User: The target is an alpha fucosidase A-like C-terminal domain-containing protein from Actinomycetes.

Target sequence: MLLQSHLGTIDVLPALPGAWEDGSVDGLKARGAFTVGATWRAGDPTEIRLTSAKGGKAVLRHEAFRGEVRVYRDNGRPAGFSTDGDALRLPTRAGVTYRIVPQG

Starting minibinder: HPGETEEEKIAELLAEFKDDIEIFASLSPNDLEDAVADAVDGWKEFGMSEELAERIIKLDKKKFIKALKEEFNKLLDKYLEAISQ

In silico complex, binder last:
Amino acid sequence: MLLQSHLGTIDVLPALPGAWEDGSVDGLKARGAFTVGATWRAGDPTEIRLTSAKGGKAVLRHEAFRGEVRVYRDNGRPAGFSTDGDALRLPTRAGVTYRIVPQG
Amino acid sequence: HPGETEEEKIAELLAEFKDDIEIFASLSPNDLEDAVADAVDGWKEFGMSEELAERIIKLDKKKFIKALKEEFNKLLDKYLEAISQ
């Protein structure tokens, strides 16, 4: 598993109970010195925030990444990324926060 | 397999570079500098430097991608020579 040995895979918001329709969380630590937050509505993520302490490529997984996704840096400009199935791969610069926004 | 082999490093380098090239090709020129900055920390493991990116990012997008592919091929050749010895 070459990607797993160098890049942590971040499973974002595994299945939520139906009673947890809306919510948010911040401060979740992940391998690779990433800090992750998420906002969700009706059980679906509307925004995932990723802060990169040391740079490197982040790999995040969620079914929402099979659809259209947009990613922005904390300066508001689009960031480059790629997807493969439910995996989203995001090159990150140290000290930058990224907003990952599934489009539905 | 415990630890990393040179073959695993080469496969990782190929996958990383192909992914980054596809990302760069999809971006407008105005976003390219930031995208390269996002990628540089991942490249350091493989010997590609921030100074190299700074020298070639000022080229137009098509020339930049060509120059980056040329530098990548030089790096790949070094890794291939190392495993054949």

Reply: All structures and binding outcomes here are computational estimates, and none has been measured.

User: What does the swap N30E do to the binder?

Reply: Asn30, in the binder's second helix, only grazes target Arg77. Predicted affinity holds about level with the swap. Glu30 stays just as marginal, so an opposite charge nearby does not guarantee a salt bridge. The starting design remains the baseline.

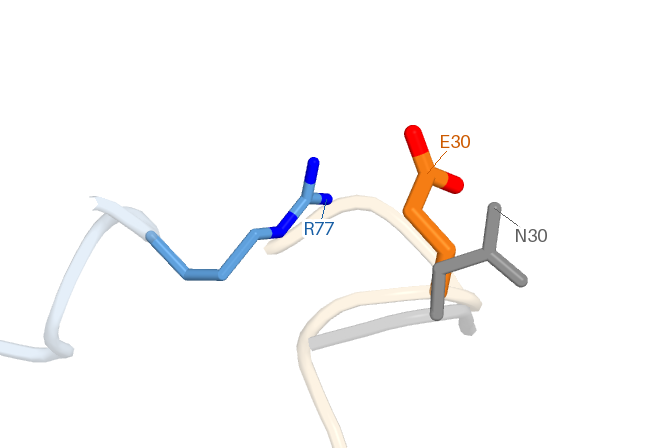
N30E beside target Arg77, with the old side chain gray, the new one orange and the target blue. Throughout, dashed lines are the polar contacts of just the one model drawn; the text goes by what most predictions agree on, which may be fewer bonds.

User: What about I23L?

Reply: Ile23, in the first helix, rests against target Gly80, Phe81, Ser82 and Pro91. Predicted affinity is essentially unchanged, and isoleucine stays. Leucine keeps these contacts except Ser82, probably because it is similarly sized and nonpolar. Binder Asp34 gains a salt bridge to target Arg77, while binder Leu27 and Asp31 lose their packing against target Gly80 and Pro78, respectively.

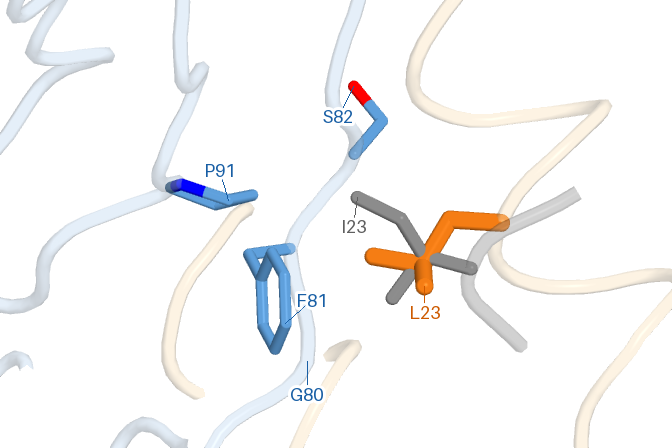
I23L with target Gly80, Phe81, Ser82 and Pro91.

User: How does A39Y fare?

Reply: Ala39, in the second helix, lightly brushes target Pro91. With tyrosine, predicted affinity falls. The variant has no reliably modelled binding arrangement, so lack of room for the ring is only a possible explanation.

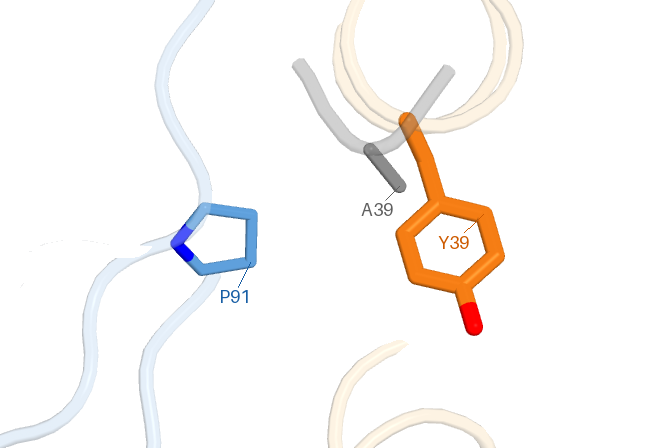
A39Y overlaid on the earlier design's pose, near target Pro91.

User: And I23S?

Reply: This replaces the isoleucine lying against target Gly80 through Ser82 and Pro91. Predicted affinity falls, and the binder's placement becomes uncertain. Small, polar serine probably cannot cover the patch as isoleucine or leucine does.

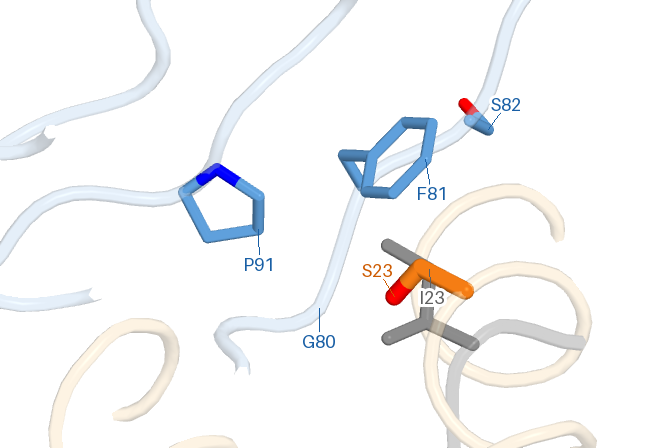
I23S with target Gly80, Phe81, Ser82 and Pro91.

User: What happens with E4S?

Reply: Glu4 sits in a loop near the binder's N-terminus, without lasting target contact. Predicted affinity hardly moves, so the swap is not kept. Ser4 finds no steady partner either, and binder Asp31 stops packing against target Pro78 at little apparent cost.

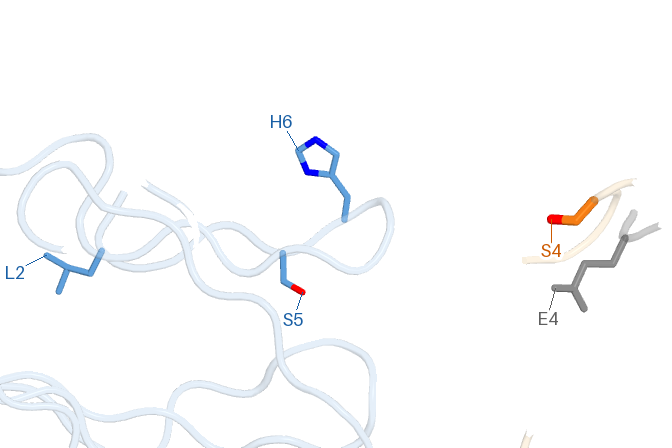
E4S shown with target Leu2, Ser5 and His6.

User: What does E16H do?

Reply: Glu16, in the first helix, forms a salt bridge with target Lys57. Predicted affinity rises, and this variant becomes the baseline. His16 packs against Lys57 and makes a backbone hydrogen bond with it. Binder Asp19 and Asp20 already pair with that lysine, so packing may be worth more than another negative charge. Elsewhere, binder Asp34 gains a salt bridge to target Arg77, and binder Asp31 loses its packing with target Pro78.

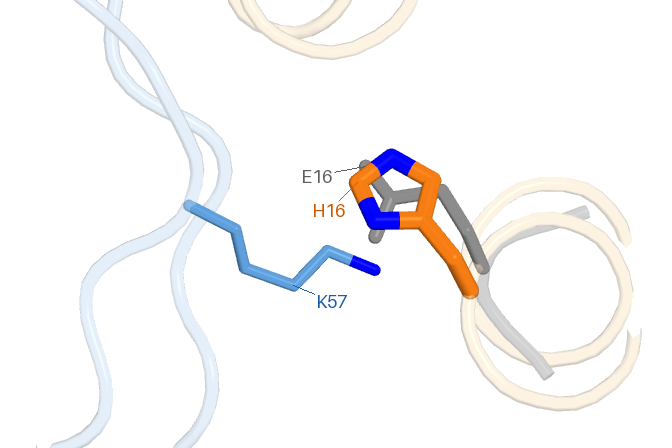
E16H beside target Lys57.

User: How about A37Y?

Reply: Ala37, in the second helix, lies against target Arg93. Here predicted affinity rises sharply, and A37Y joins E16H in the baseline. Tyr37 has the same partner, but its broad ring probably covers much more of the arginine than a methyl group can.

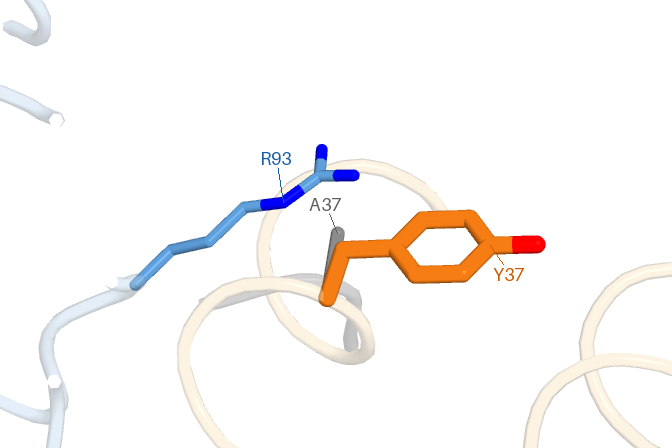
A37Y beside target Arg93.

User: What comes of L27R?

Reply: Leu27, in the loop between the first two helices, leans on target Gly80. Predicted affinity falls steeply, with no dependable model of the complex. A long, charged side chain may be a poor substitute for nonpolar packing against the target's backbone.

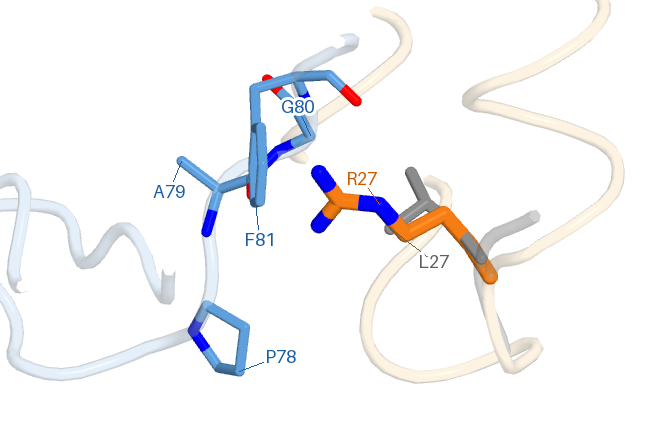
L27R overlaid on the earlier design's pose, with target Pro78 through Phe81.

User: And I23F?

Reply: The baseline's Ile23 sits on target Gly80, Phe81, Ser82 and Pro91. Phenylalanine brings a large fall in predicted affinity and leaves the docking unresolved. Since leucine is tolerated, the likely problem is the size and rigid shape of the ring, despite its nonpolar character.

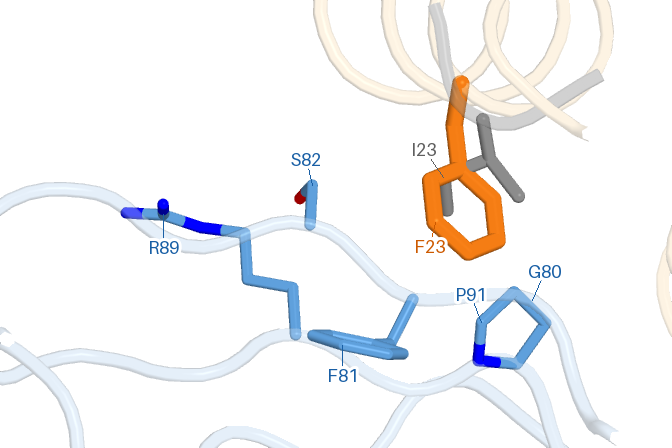
I23F overlaid on the earlier design's pose, with target Gly80 through Ser82, Arg89 and Pro91.

User: What does I23T give?

Reply: It replaces the same isoleucine, next to target Phe81 and Pro91. Predicted affinity falls far below the baseline, and new contacts cannot be trusted. Threonine shares isoleucine's branching but is shorter and carries a hydroxyl, which suggests that branching alone is insufficient.

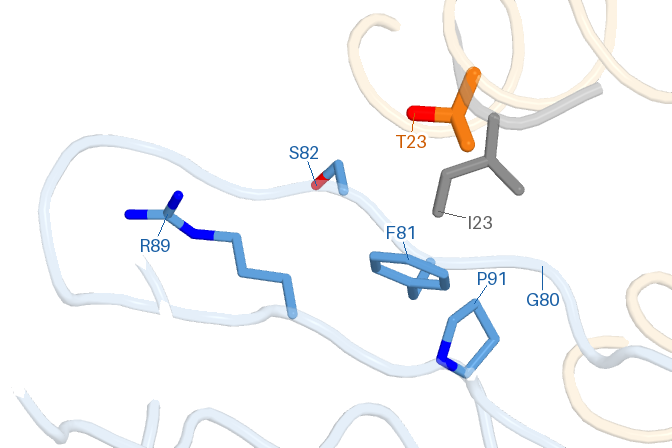
I23T overlaid on the earlier design's pose, with target Gly80 through Ser82, Arg89 and Pro91.

User: How does G42M turn out?

Reply: Gly42, in the second helix, makes only glancing contact with target Gly56. The swap makes predicted affinity fall heavily, and no convincing bound position emerges. Glycine may allow a close approach that methionine's side chain obstructs.

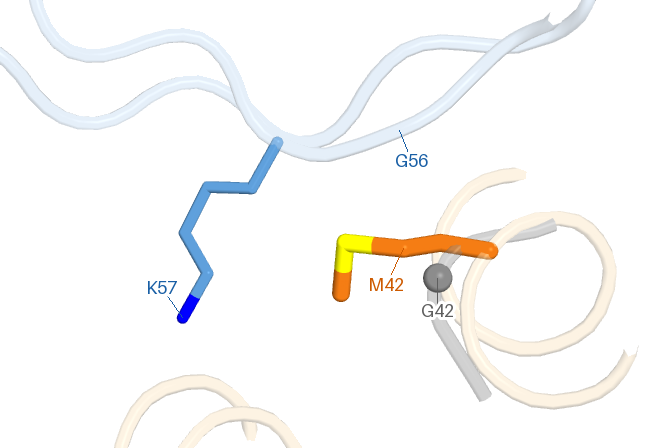
G42M near target Gly56 and Lys57.

User: What about L27K?

Reply: Leu27 supplies the binder loop's contact with target Gly80. As with arginine, predicted affinity falls sharply and the complex is poorly defined. Both variants may suffer from lost packing, or from bringing positive charge toward an already basic target surface.

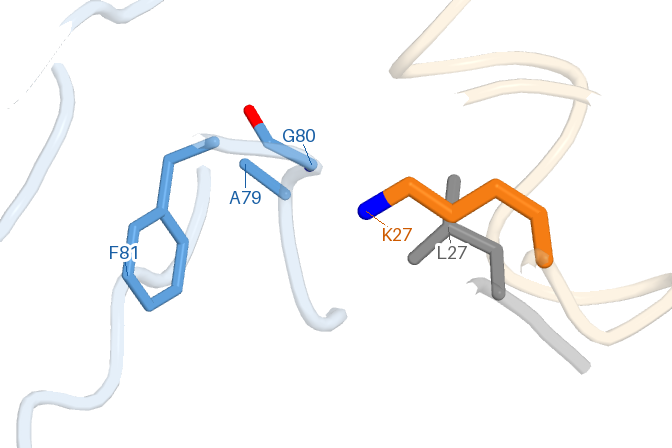
L27K overlaid on the earlier design's pose, with target Ala79, Gly80 and Phe81.

User: What is the effect of D20G?

Reply: Asp20, in the first helix, makes a salt bridge to target Lys57. Predicted affinity falls a long way, leaving no clear binding geometry. Glycine removes the charge and tends to loosen helices, and either could contribute.

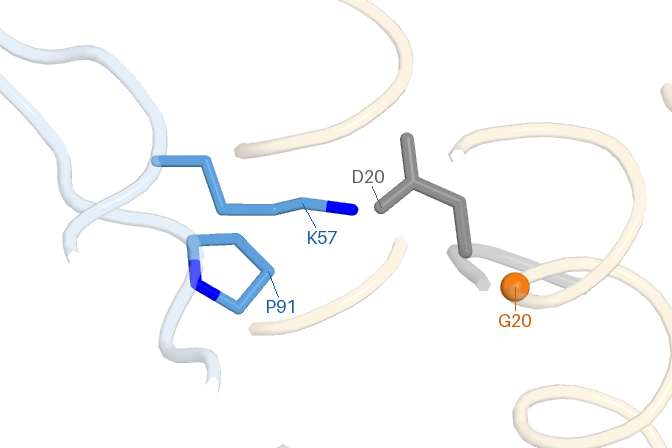
D20G overlaid on the earlier design's pose, with target Lys57 and Pro91.

User: And A35Y?

Reply: Ala35, in the second helix, scarcely reaches target Arg73. There is a steep fall in predicted affinity, and the binder cannot be placed reliably. As at binder positions 39 and 42, a small residue with little contact may occupy a space too tight for a large one.

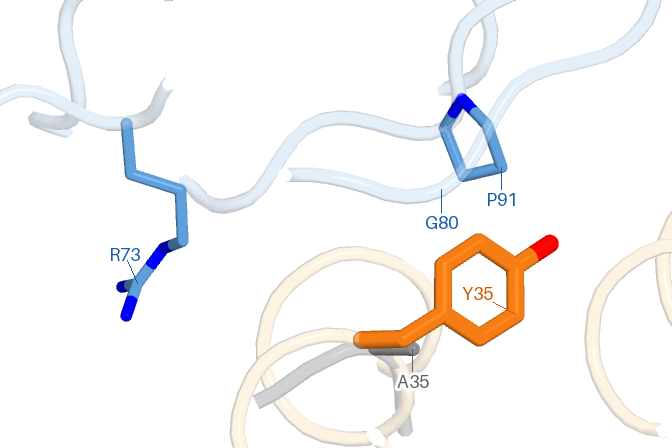
A35Y with target Arg73, Gly80 and Pro91.

User: How does I23N compare with the baseline?

Reply: Ile23 covers the target patch running from Gly80 to Ser82 and across to Pro91. With asparagine, predicted affinity falls greatly and the bound arrangement is uncertain. Asparagine roughly resembles the tolerated leucine in shape, so the cost probably lies in burying a polar amide.

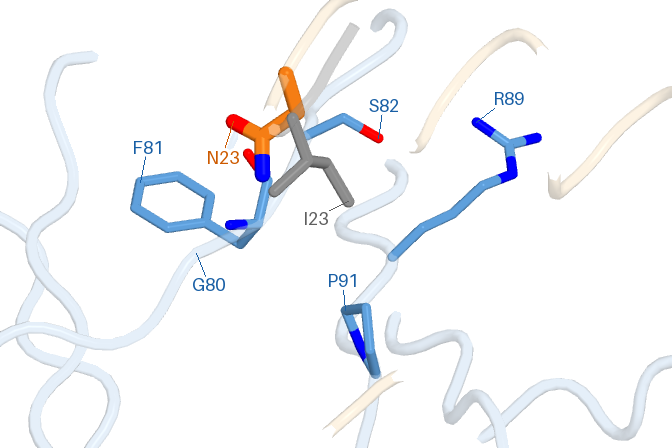
I23N overlaid on the earlier design's pose, with target Gly80 through Ser82, Arg89 and Pro91.

User: What happens with D38N?

Reply: Asp38, in the second helix, forms a salt bridge with target Arg73, packs against target Pro91 and Tyr98, and hydrogen-bonds to that tyrosine. Its backbone also bonds to the backbone of target Thr92. Predicted affinity falls sharply, and no trustworthy complex results. Asparagine is nearly the same size, which points to a need for the carboxylate's charge and its ability to accept hydrogen bonds.

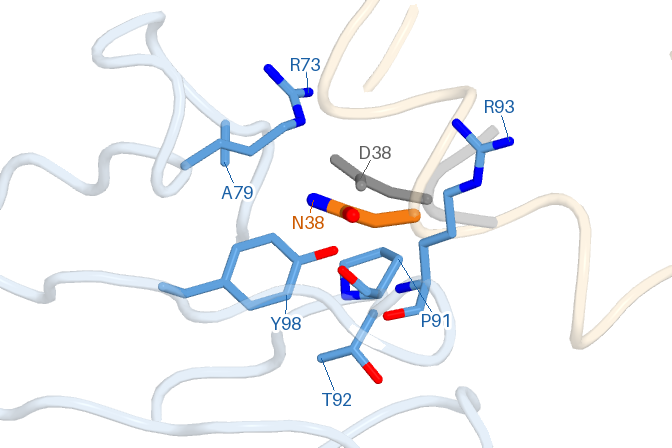
D38N overlaid on the earlier design's pose, with target residues including Arg73, Pro91, Thr92 and Tyr98.

User: What does Y37L do?

Reply: The baseline's Tyr37 rests on target Arg93. Predicted affinity falls, so tyrosine stays. Leu37 still packs against the arginine, but a flat aromatic ring probably suits the guanidinium group better than leucine or alanine does, perhaps through cation–π attraction.

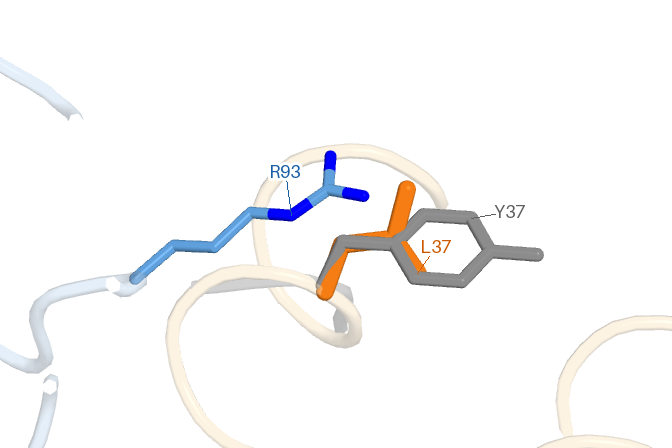
Y37L beside target Arg93.

User: And H16E?

Reply: His16 has packing and a backbone hydrogen bond with target Lys57. On returning to glutamate, predicted affinity falls, and histidine is retained. Glu16 now only skims the lysine, although binder Asp34 gains a hydrogen bond to target Asn75. This supports the idea that histidine's closer fit matters more here than negative charge.

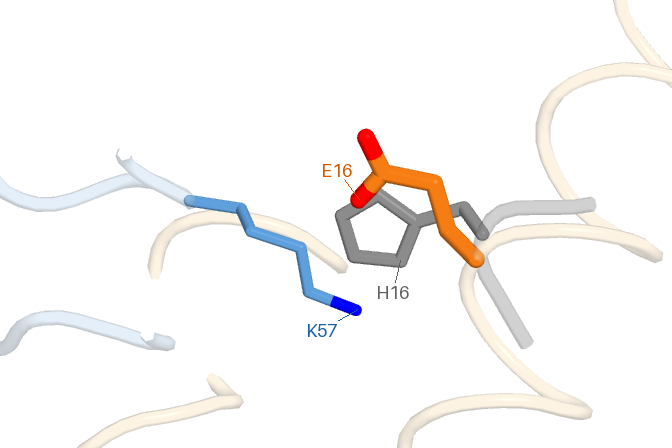
H16E beside target Lys57.

User: How about E12R?

Reply: Glu12, in the first helix, has no persistent contact with the target. Predicted affinity rises, and the swap enters the baseline. Arg12 has no steady target partner either, so the contacts do not explain the gain.

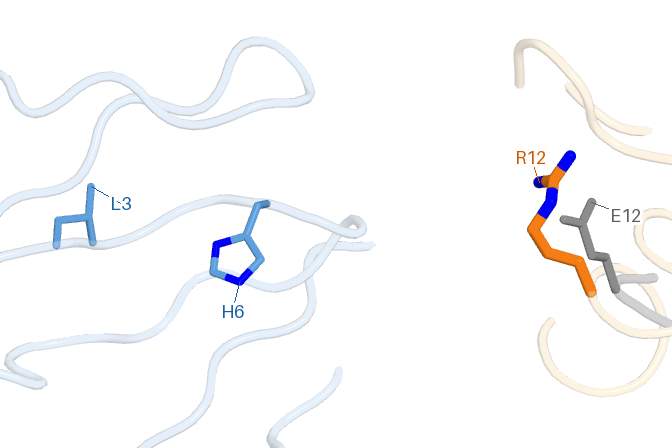
E12R shown with target Leu3 and His6.

User: Which variant ranks highest overall?

Reply: It is E12R/E16H/A37Y, with a confidently modelled interface and predicted affinity far above that of the start.

Its sequence: HPGETEEEKIARLLAHFKDDIEIFASLSPNDLEDAVYDAVDGWKEFGMSEELAERIIKLDKKKFIKALKEEFNKLLDKYLEAISQ

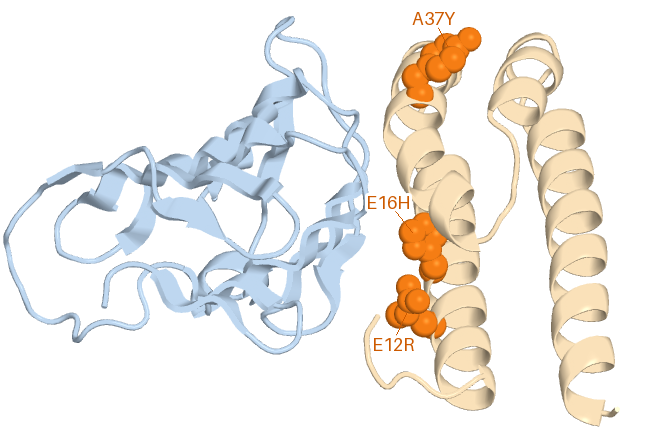
The whole final complex, with the target pale blue, the binder pale orange and the E12R/E16H/A37Y side chains as orange spheres.

User: What does this target want from a binder?

Reply: The predictions favor two helices that present acidic side chains to the target's basic residues, around a compact nonpolar contact. On the first helix, Asp19 and Asp20 pair with target Lys57, and His16 packs against it. On the second, Asp31 and Asp34 pair with target Arg77, while binder Asp34 and Asp38 pair with target Arg73. Binder Asp38 also engages target Pro91, Thr92 and Tyr98, and binder Asp41 reaches target Gly55 and Ala94. Among these aspartates, only positions 20 and 38 are tested by swaps, so the case for the others rests on modelled contacts.

For packing, the predictions favor isoleucine or leucine at binder position 23, leucine at 27 against target Gly80, and tyrosine at 37 against target Arg93. Arginine is preferred to glutamate at binder position 12 for no evident reason, while the swaps at 4 and 30 make little difference.

To preserve predicted affinity, avoid polar or aromatic residues at binder position 23, positive charge at 27, removal of the aspartates at 20 and 38, and bulky side chains at 35, 39 and 42, where small residues probably let the helix lie close to the target.